Target, a polymerase nucleotidyl transferase domain-containing protein from Bacteria: MSVDHDTEAAVRRFLALITGRYDIAGAVIYGSRARGTHRPDSDVDVAVLLRGEHKRTLPTTLAMADVAYDVFFDTGIDISPLPVWIDEWEHPETSSNPDLLRNINREGVWLEYGD
Starting binder, a 90-residue minibinder: QSIKEIIKAILASIGAGGYSEEELRRAVHTILDLLLIEAEEVEELEEEAEDEEELEELEEIEEELLSLYKLARRAAKSSFRRIKEAERRQ

Predicted complex (target, then binder):
Amino acid sequence: MSVDHDTEAAVRRFLALITGRYDIAGAVIYGSRARGTHRPDSDVDVAVLLRGEHKRTLPTTLAMADVAYDVFFDTGIDISPLPVWIDEWEHPETSSNPDLLRNINREGVWLEYGD
Amino acid sequence: QSIKEIIKAILASIGAGGYSEEELRRAVHTILDLLLIEAEEVEELEEEAEDEEELEELEEIEEELLSLYKLARRAAKSSFRRIKEAERRQ
């Protein structure tokens, strides 16, 4: 585990708040927090893996951000959500940013049930 | 007044200070709601777009919305820190 307890708890709270709205296949913490290069006040980058047909990325990001701000005001932990649909996750070459998806898969910290 | 101008006005007000935590929370949710409305409209227009020039214009609007979202994140974080600092001085 390369992610501290408070950060993991905040991300799990965020996921719990959105799970009724999205069919979540998984979540991956990435970026500076996954690499261990973060500052204490750095954003927490979270890829939220979604099942189902690929929807509109920017509107989905903004809807998730609305929930993430509630978590920020409650915990001080600033989550930056990135929706990623399973079809582009499994076929990164179809994404507008294939290298990002490959890096998340290689370097990210996966959140598991019960962890 | 366009949705983008309204968002910019709210951001300027947040930057000026004087917000309570509750007022800041409401302001941020308002900005995000307005951004979402605009983003959904742009996405619908992209689905209907028939040529590359129209798509390019719509993509520029999306870039502006993303930029405003990033500004809102920075403004909220900065304002929240100021509010918490002021509370410690009491």

Every structure in these notes, and every rise, fall or absence of change in binding, is a computed estimate, not a measurement.

The site on the target was a greasy strip with charged edges. Its helices offered Leu58, Pro59, Leu62, Ala65, Tyr69, Phe72 and Phe73. Around them sat acidic residues, Asp41, Asp43, Asp66, Asp70, Asp74 and Asp78, with one basic residue, Arg56, at the end near Leu58 and Pro59.

The starting binder met this strip with two helices. On its helix 2, Leu24, Val28, Leu32, Leu35, Leu36 and Ala39 covered the greasy residues, from the target's Phe73 at one end to its Leu58 and Pro59 at the other. On its helix 3, Leu65, Tyr69, Ala76 and Phe80 did similar work, while Arg73, Lys77 and Arg81 paired with target aspartates. As you read each round, try to guess the result from the substitution alone.

Round 1: E43R

Position 43 lay on the binder's helix 2, near the target's Arg56. Replacing its glutamate with arginine left predicted binding essentially unchanged, so the best design so far was still the starting one. Glu43 had rested against the target's Arg56 and Pro59; Arg43 kept only the Arg56 contact. Two positive side chains now sat close together, which is normally unfavorable, but the binder's Glu46 formed a new salt bridge with Arg56 that may have offset the cost.

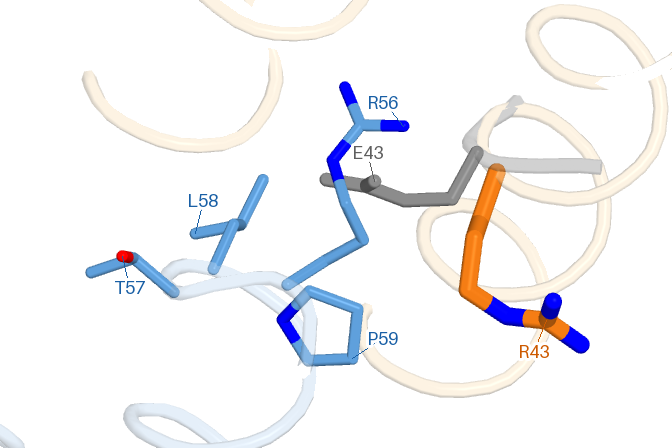
E43R on the binder, with the old side chain in gray, the new one in orange, and the target's Arg56, Thr57, Leu58 and Pro59 in blue. Throughout, dashed lines are the polar contacts of just the one model drawn; the text goes by what most predictions agree on, which may be fewer bonds.

Round 2: L35F and R81E

One substitution fell in the middle of helix 2, the other on helix 3 near the target's Asp41. Together they made predicted binding far weaker, and they were not kept. Phe35 still touched the target's Leu62, as Leu35 had. Arg81 had formed a salt bridge with the target's Asp41; Glu81 had no steady contact at all. Putting a negative charge where a positive one had faced an aspartate probably hurt, though the pair cannot show how much each change contributed.

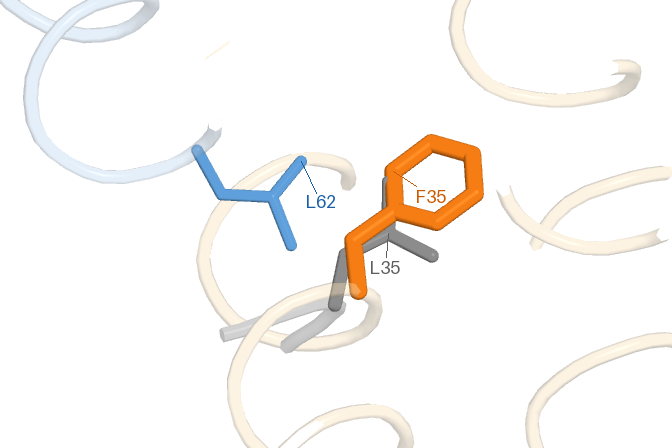
L35F on the binder, beside the target's Leu62.

Round 3: E62D and L66Y

Both positions were on helix 3, near the target's Leu58. With the two substitutions in place, predicted binding was stronger, and this became the best design so far. Residue 62 exchanged its contact with the target's Leu58 for a salt bridge with Arg56, and the binder's Glu46 paired with Arg56 as well. Leu66 had made no steady contact, whereas Tyr66 lay against Leu58. The larger aromatic side chain may have helped by covering more of that leucine, but the two changes were not separated.

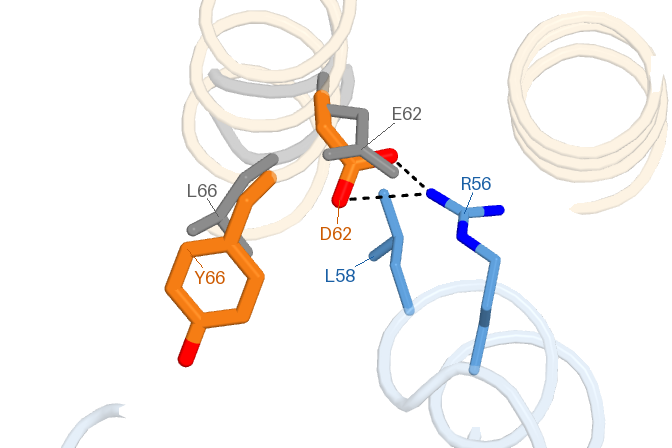
E62D and L66Y on the binder, beside the target's Arg56 and Leu58.

Round 4: R25S and Y69T

Here one residue on each helix became smaller: Arg25 on helix 2 and Tyr69 on helix 3. Predicted binding came out far weaker, and the best design so far stood. The binder's Tyr69 had touched the target's Thr61, Leu62 and Ala65, but Thr69 reached only Leu62. Ser25 kept its contact with the target's Phe73 and lost the salt bridge with Asp74. Lost aromatic surface and lost charge pairing are both plausible causes, and the round does not weigh one against the other.

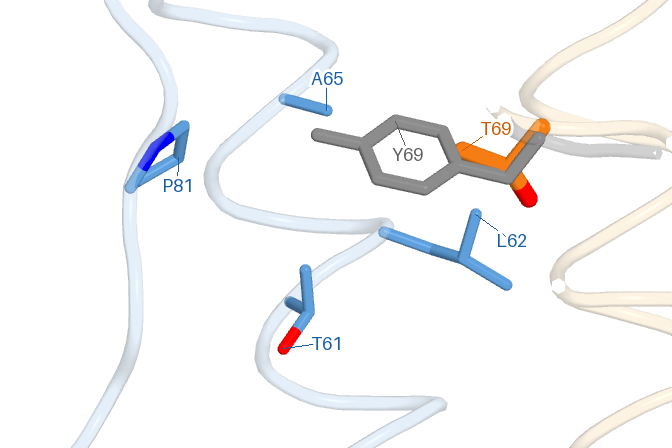
Y69T on the binder, beside the target's Thr61, Leu62, Ala65 and Pro81.

Round 5: E43A and E47D

These two helix 2 positions sat at the Arg56 end of the site. Predicted binding was stronger with both substitutions, and the new version was carried forward as the best design so far. Ala43 still touched the target's Arg56. Glu47 had made no steady contact, but Asp47 formed a salt bridge with Arg56, while the binder's Asp62 gave up its own. The new pairing of opposite charges may explain the gain, although the contribution of Ala43 remains unknown.

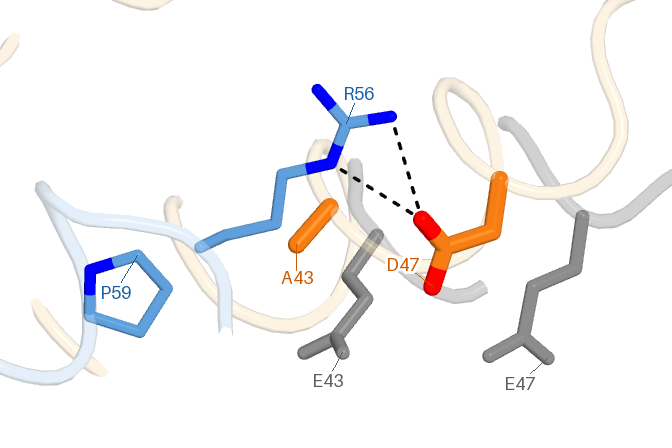
E43A and E47D on the binder, beside the target's Arg56 and Pro59.

Round 6: L32K and A39R

Two long, positively charged side chains replaced nonpolar ones on helix 2. The result was far weaker predicted binding, so neither was retained. Leu32 had lain against the target's Ala65, Asp66 and Tyr69, and Ala39 against Leu58 and Pro59. Neither new side chain could be placed with confidence, so its contacts cannot be read. A likely reason for the loss is that long charged groups fitted poorly where compact, oily ones had been.

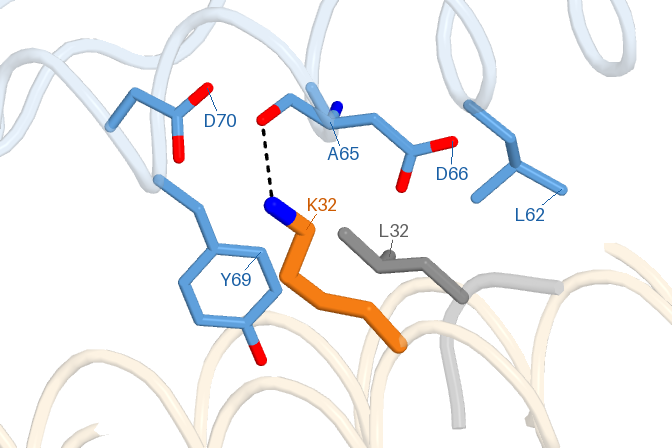
L32K on the binder, beside the target's Leu62, Ala65, Asp66, Tyr69 and Asp70.

Round 7: L36I and F80V

This round reshaped one nonpolar residue on helix 2 and trimmed another on helix 3. Predicted binding was weaker, and the best design so far did not change. Ile36 held on to the target's Leu62 but lost Pro59. Val80 still met Phe72 and Phe73, as Phe80 had, but with a smaller side chain that is not aromatic, which may have weakened the contact. Elsewhere, the binder's Leu32 lost its contacts with the target's Ala65 and Tyr69. The two substitutions cannot be told apart.

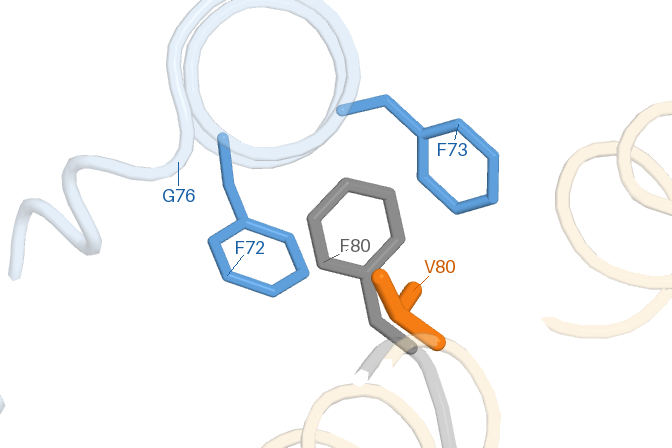
F80V on the binder, beside the target's Phe72, Phe73 and Gly76.

Round 8: V28L and A39L

Both substitutions enlarged a nonpolar residue on helix 2. Predicted binding turned out far weaker, and the design was set aside. Yet Leu28 kept its contacts with the target's Tyr69 and Phe73, and Leu39 even added Leu62 to Leu58 and Pro59. The losses were on helix 3, where the binder's Asp62 and Leu65 no longer touched the target's Leu58 and Ala76 no longer touched Tyr69. Extra bulk may have upset these neighbors, whichever leucine was responsible.

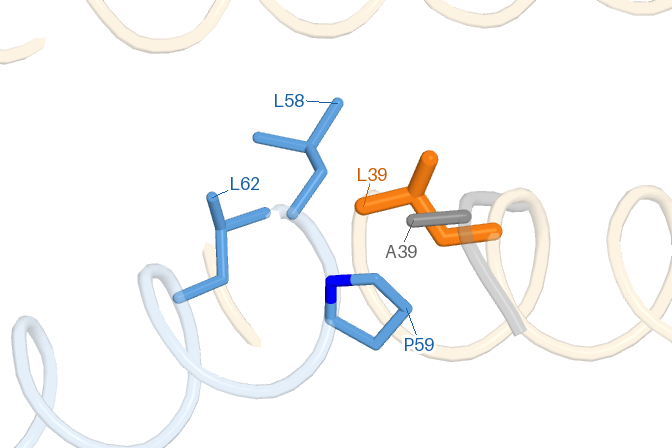
A39L on the binder, beside the target's Leu58, Pro59 and Leu62.

Round 9: L35G and F80Y

Leu35 was cut back to glycine, and Phe80 gained a hydroxyl group. Predicted binding was again far weaker, so the best design so far remained in place. Tyr80 still lay against the target's Phe72 and Phe73. Gly35, with no side chain to offer, scarcely met the target's Leu62. That missing nonpolar surface is the more visible change, but F80Y may also have contributed.

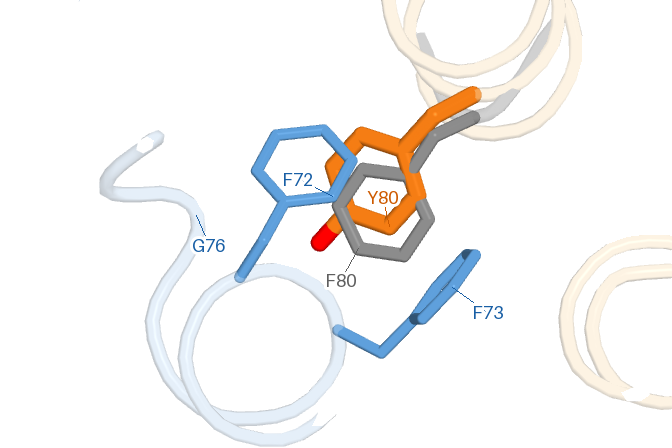
F80Y on the binder, beside the target's Phe72, Phe73 and Gly76.

Round 10: A76E

This single substitution put a glutamate on helix 3, where a small alanine had touched the target's Tyr69. It left predicted binding weaker and was not carried forward. Glu76 actually touched more of the target, reaching Phe72 and Phe73 as well as Tyr69. It also brought a negative charge close to the target's Asp78, and that repulsion is a likely reason for the loss. The binder's Arg73 and Lys77 each lost a contact with an aromatic residue too. More contacts did not mean a better prediction.

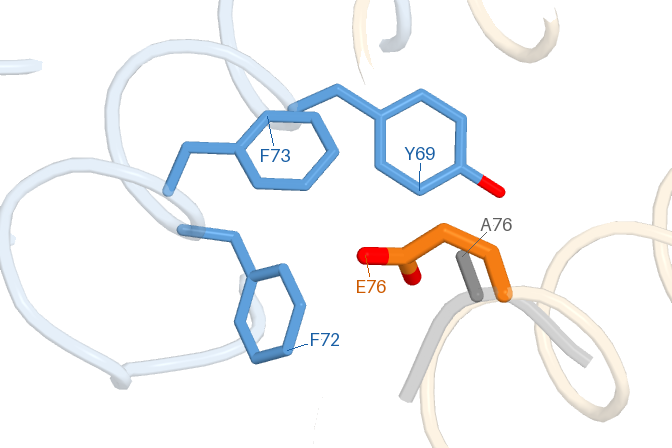
A76E on the binder, beside the target's Tyr69, Phe72 and Phe73.

Round 11: L32K and A76I

Lysine was tried again at position 32, this time with isoleucine at position 76. Predicted binding was far weaker, and the best design so far was kept. Lys32 formed a salt bridge with the target's Asp66, and Ile76 still lay against Tyr69. The binder's His29, however, lost its contact with Asp66 and its hydrogen bond to Asp70. The new salt bridge would suggest a gain, so these contacts do not fully explain the size of the drop.

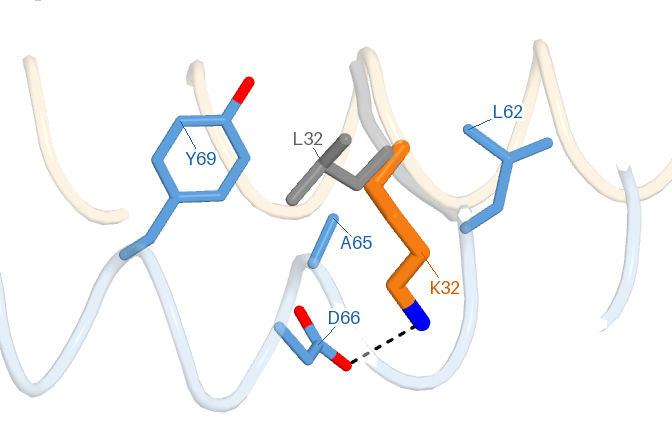
L32K on the binder, beside the target's Leu62, Ala65, Asp66 and Tyr69.

Round 12: R73M

Arg73 on helix 3 was one of the busiest residues in the interface. Its replacement by methionine left predicted binding about the same, and the substitution was not adopted. Arg73 had made salt bridges with the target's Asp43 and Asp78, a hydrogen bond to Ser80, and a hydrogen bond from its own backbone to Tyr69. Met73 kept only the contact with Tyr69. The binder's Lys77 still paired with both aspartates, which may have softened the loss of charge.

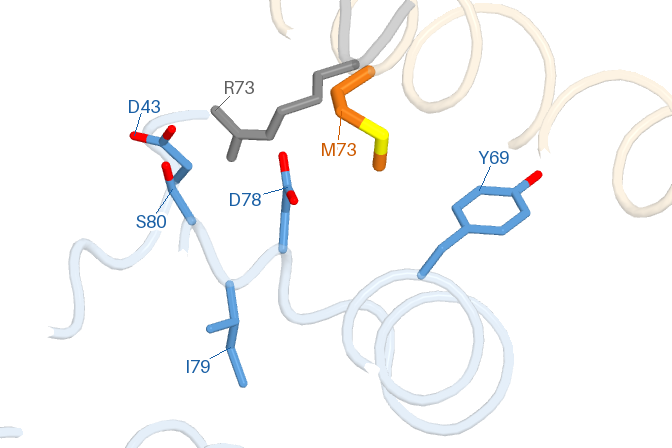
R73M on the binder, beside the target's Asp43, Tyr69, Asp78, Ile79 and Ser80.

Round 13: L35T and Y66F

Leu35 became the smaller, more polar threonine, while Tyr66 lost its hydroxyl group. Far weaker predicted binding followed, and the best design so far was unchanged. On paper little had moved: Thr35 still touched the target's Leu62, and Phe66 still touched Leu58. Threonine's polarity may suit a leucine partner poorly, but the contacts alone do not account for so large a fall.

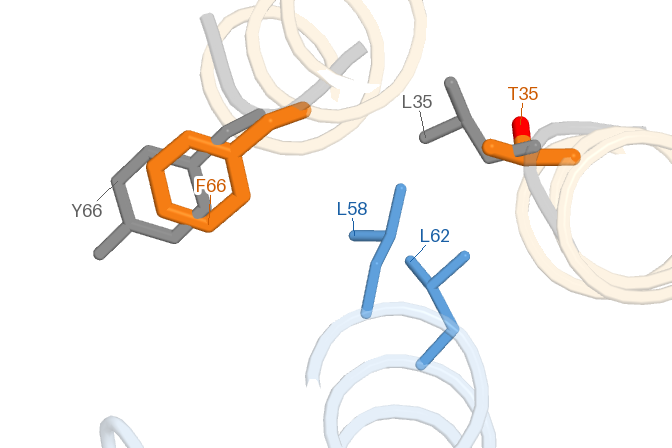
L35T and Y66F on the binder, beside the target's Leu58 and Leu62.

Round 14: L35V and E46Q

Valine, a shorter nonpolar side chain, now stood at position 35, and neutral glutamine replaced Glu46. Predicted binding was weaker, and neither substitution was kept. Val35 still met the target's Leu62, though its smaller size may have made the contact poorer. Gln46 continued to touch the target's Arg56 without the salt bridge that Glu46 had made. The round leaves open which change mattered more.

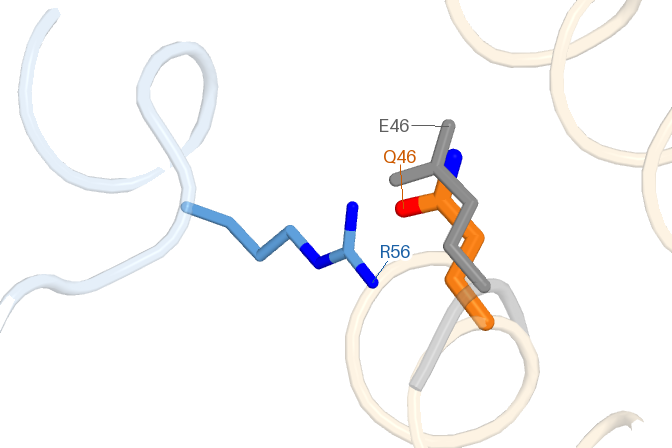
E46Q on the binder, beside the target's Arg56.

Round 15: Y66F

This was the helix 3 half of Round 13, tested alone. Predicted binding was practically the same as before, and the best design so far kept its tyrosine. Phe66 lay against the target's Leu58 just as Tyr66 had, so the aromatic ring seems to matter more here than the hydroxyl group. The comparison also points to L35T as the main source of the large drop in Round 13.

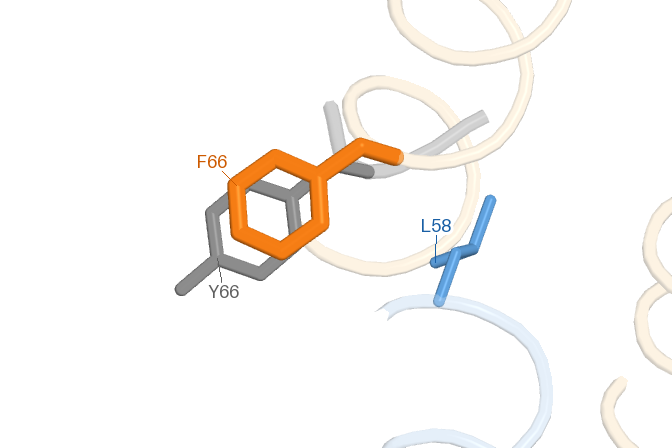
Y66F on the binder, beside the target's Leu58.

Round 16: E46M and D62E

Met46 replaced a charged residue with an uncharged one, and Glu62 restored the residue present at the start. Together they made no real difference to predicted binding, and the best design so far held. Met46 hardly met the target's Arg56 and lost the salt bridge; Glu62 kept the contact with Leu58. The binder's Asp47 still paired with Arg56, which may be why the lost charge at position 46 was tolerated.

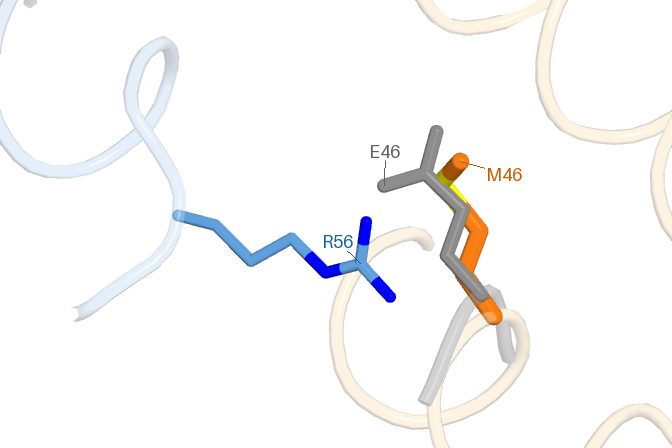
E46M on the binder, beside the target's Arg56.

Round 17: L32N

Asparagine, polar but uncharged, took the place of Leu32 on helix 2. Predicted binding was stronger, and the substitution was accepted into the best design so far. Leu32 had touched the target's Ala65, Asp66 and Tyr69. Asn32 kept only Tyr69 of these, but its side chain formed a hydrogen bond to the backbone of the target's Leu62. That new bond may have more than repaid the lost nonpolar contact.

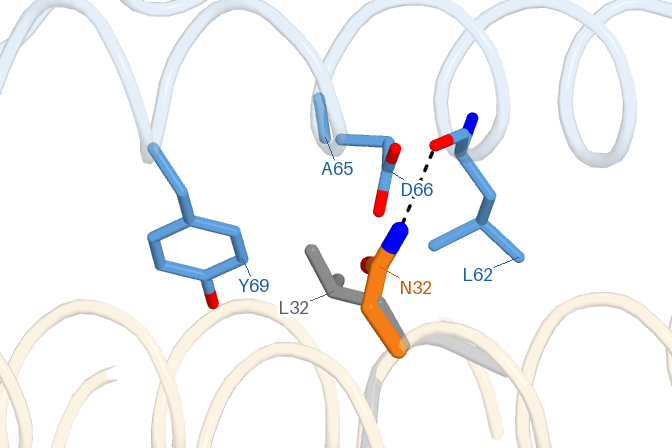
L32N on the binder, beside the target's Leu62, Ala65, Asp66 and Tyr69.

The final design

Round 17 was the last, and its design was the overall best, with predicted binding far stronger than at the start. It carried five substitutions: L32N, E43A, E47D, E62D and L66Y.

Final binder: QSIKEIIKAILASIGAGGYSEEELRRAVHTINDLLLIEAEEVAELEDEAEDEEELEELEEIDEELYSLYKLARRAAKSSFRRIKEAERRQ

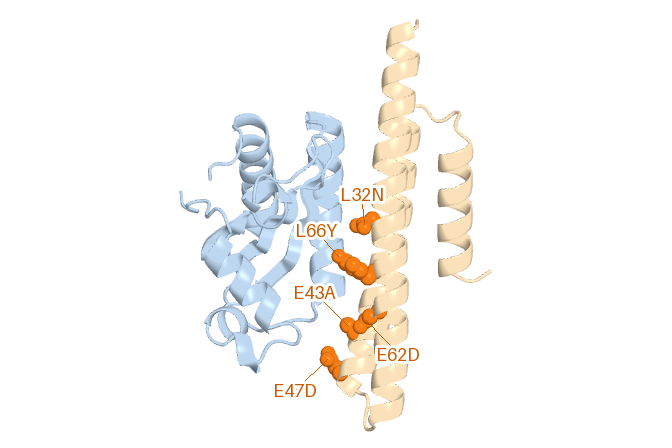
The whole final complex, with the target in pale blue, the binder in pale orange, and the side chains that differ from the start as orange spheres.

What this target wants from a binder

The predictions favor two helices that cover the target's greasy strip with side chains of well-chosen size. At binder position 35, facing the target's Leu62, they favor leucine: phenylalanine, glycine, threonine and valine all appeared in weaker designs, always with a partner, and threonine is the clearest case. Position 39 is best left as alanine, since arginine and leucine both came with large losses, though never alone. Position 76 also favors alanine; glutamate was weaker by itself, and isoleucine was part of a far weaker pair.

Aromatic side chains are favored at position 66, against Leu58, where tyrosine and phenylalanine were equivalent. They also look sensible at 69 and 80, although the evidence there comes only from paired substitutions. Position 32 favors asparagine, while lysine twice accompanied a large loss.

Charge should complement the target. Near its Arg56, an acidic residue at position 47 belonged to a stronger pair, while position 46 seems more forgiving. Near its aspartates, positive residues such as Lys77 and Arg81 are a reasonable choice, and added negative charge is best avoided. Even so, R73M shows that losing several polar contacts need not change the prediction, so a contact is a clue to binding and not a measure of it.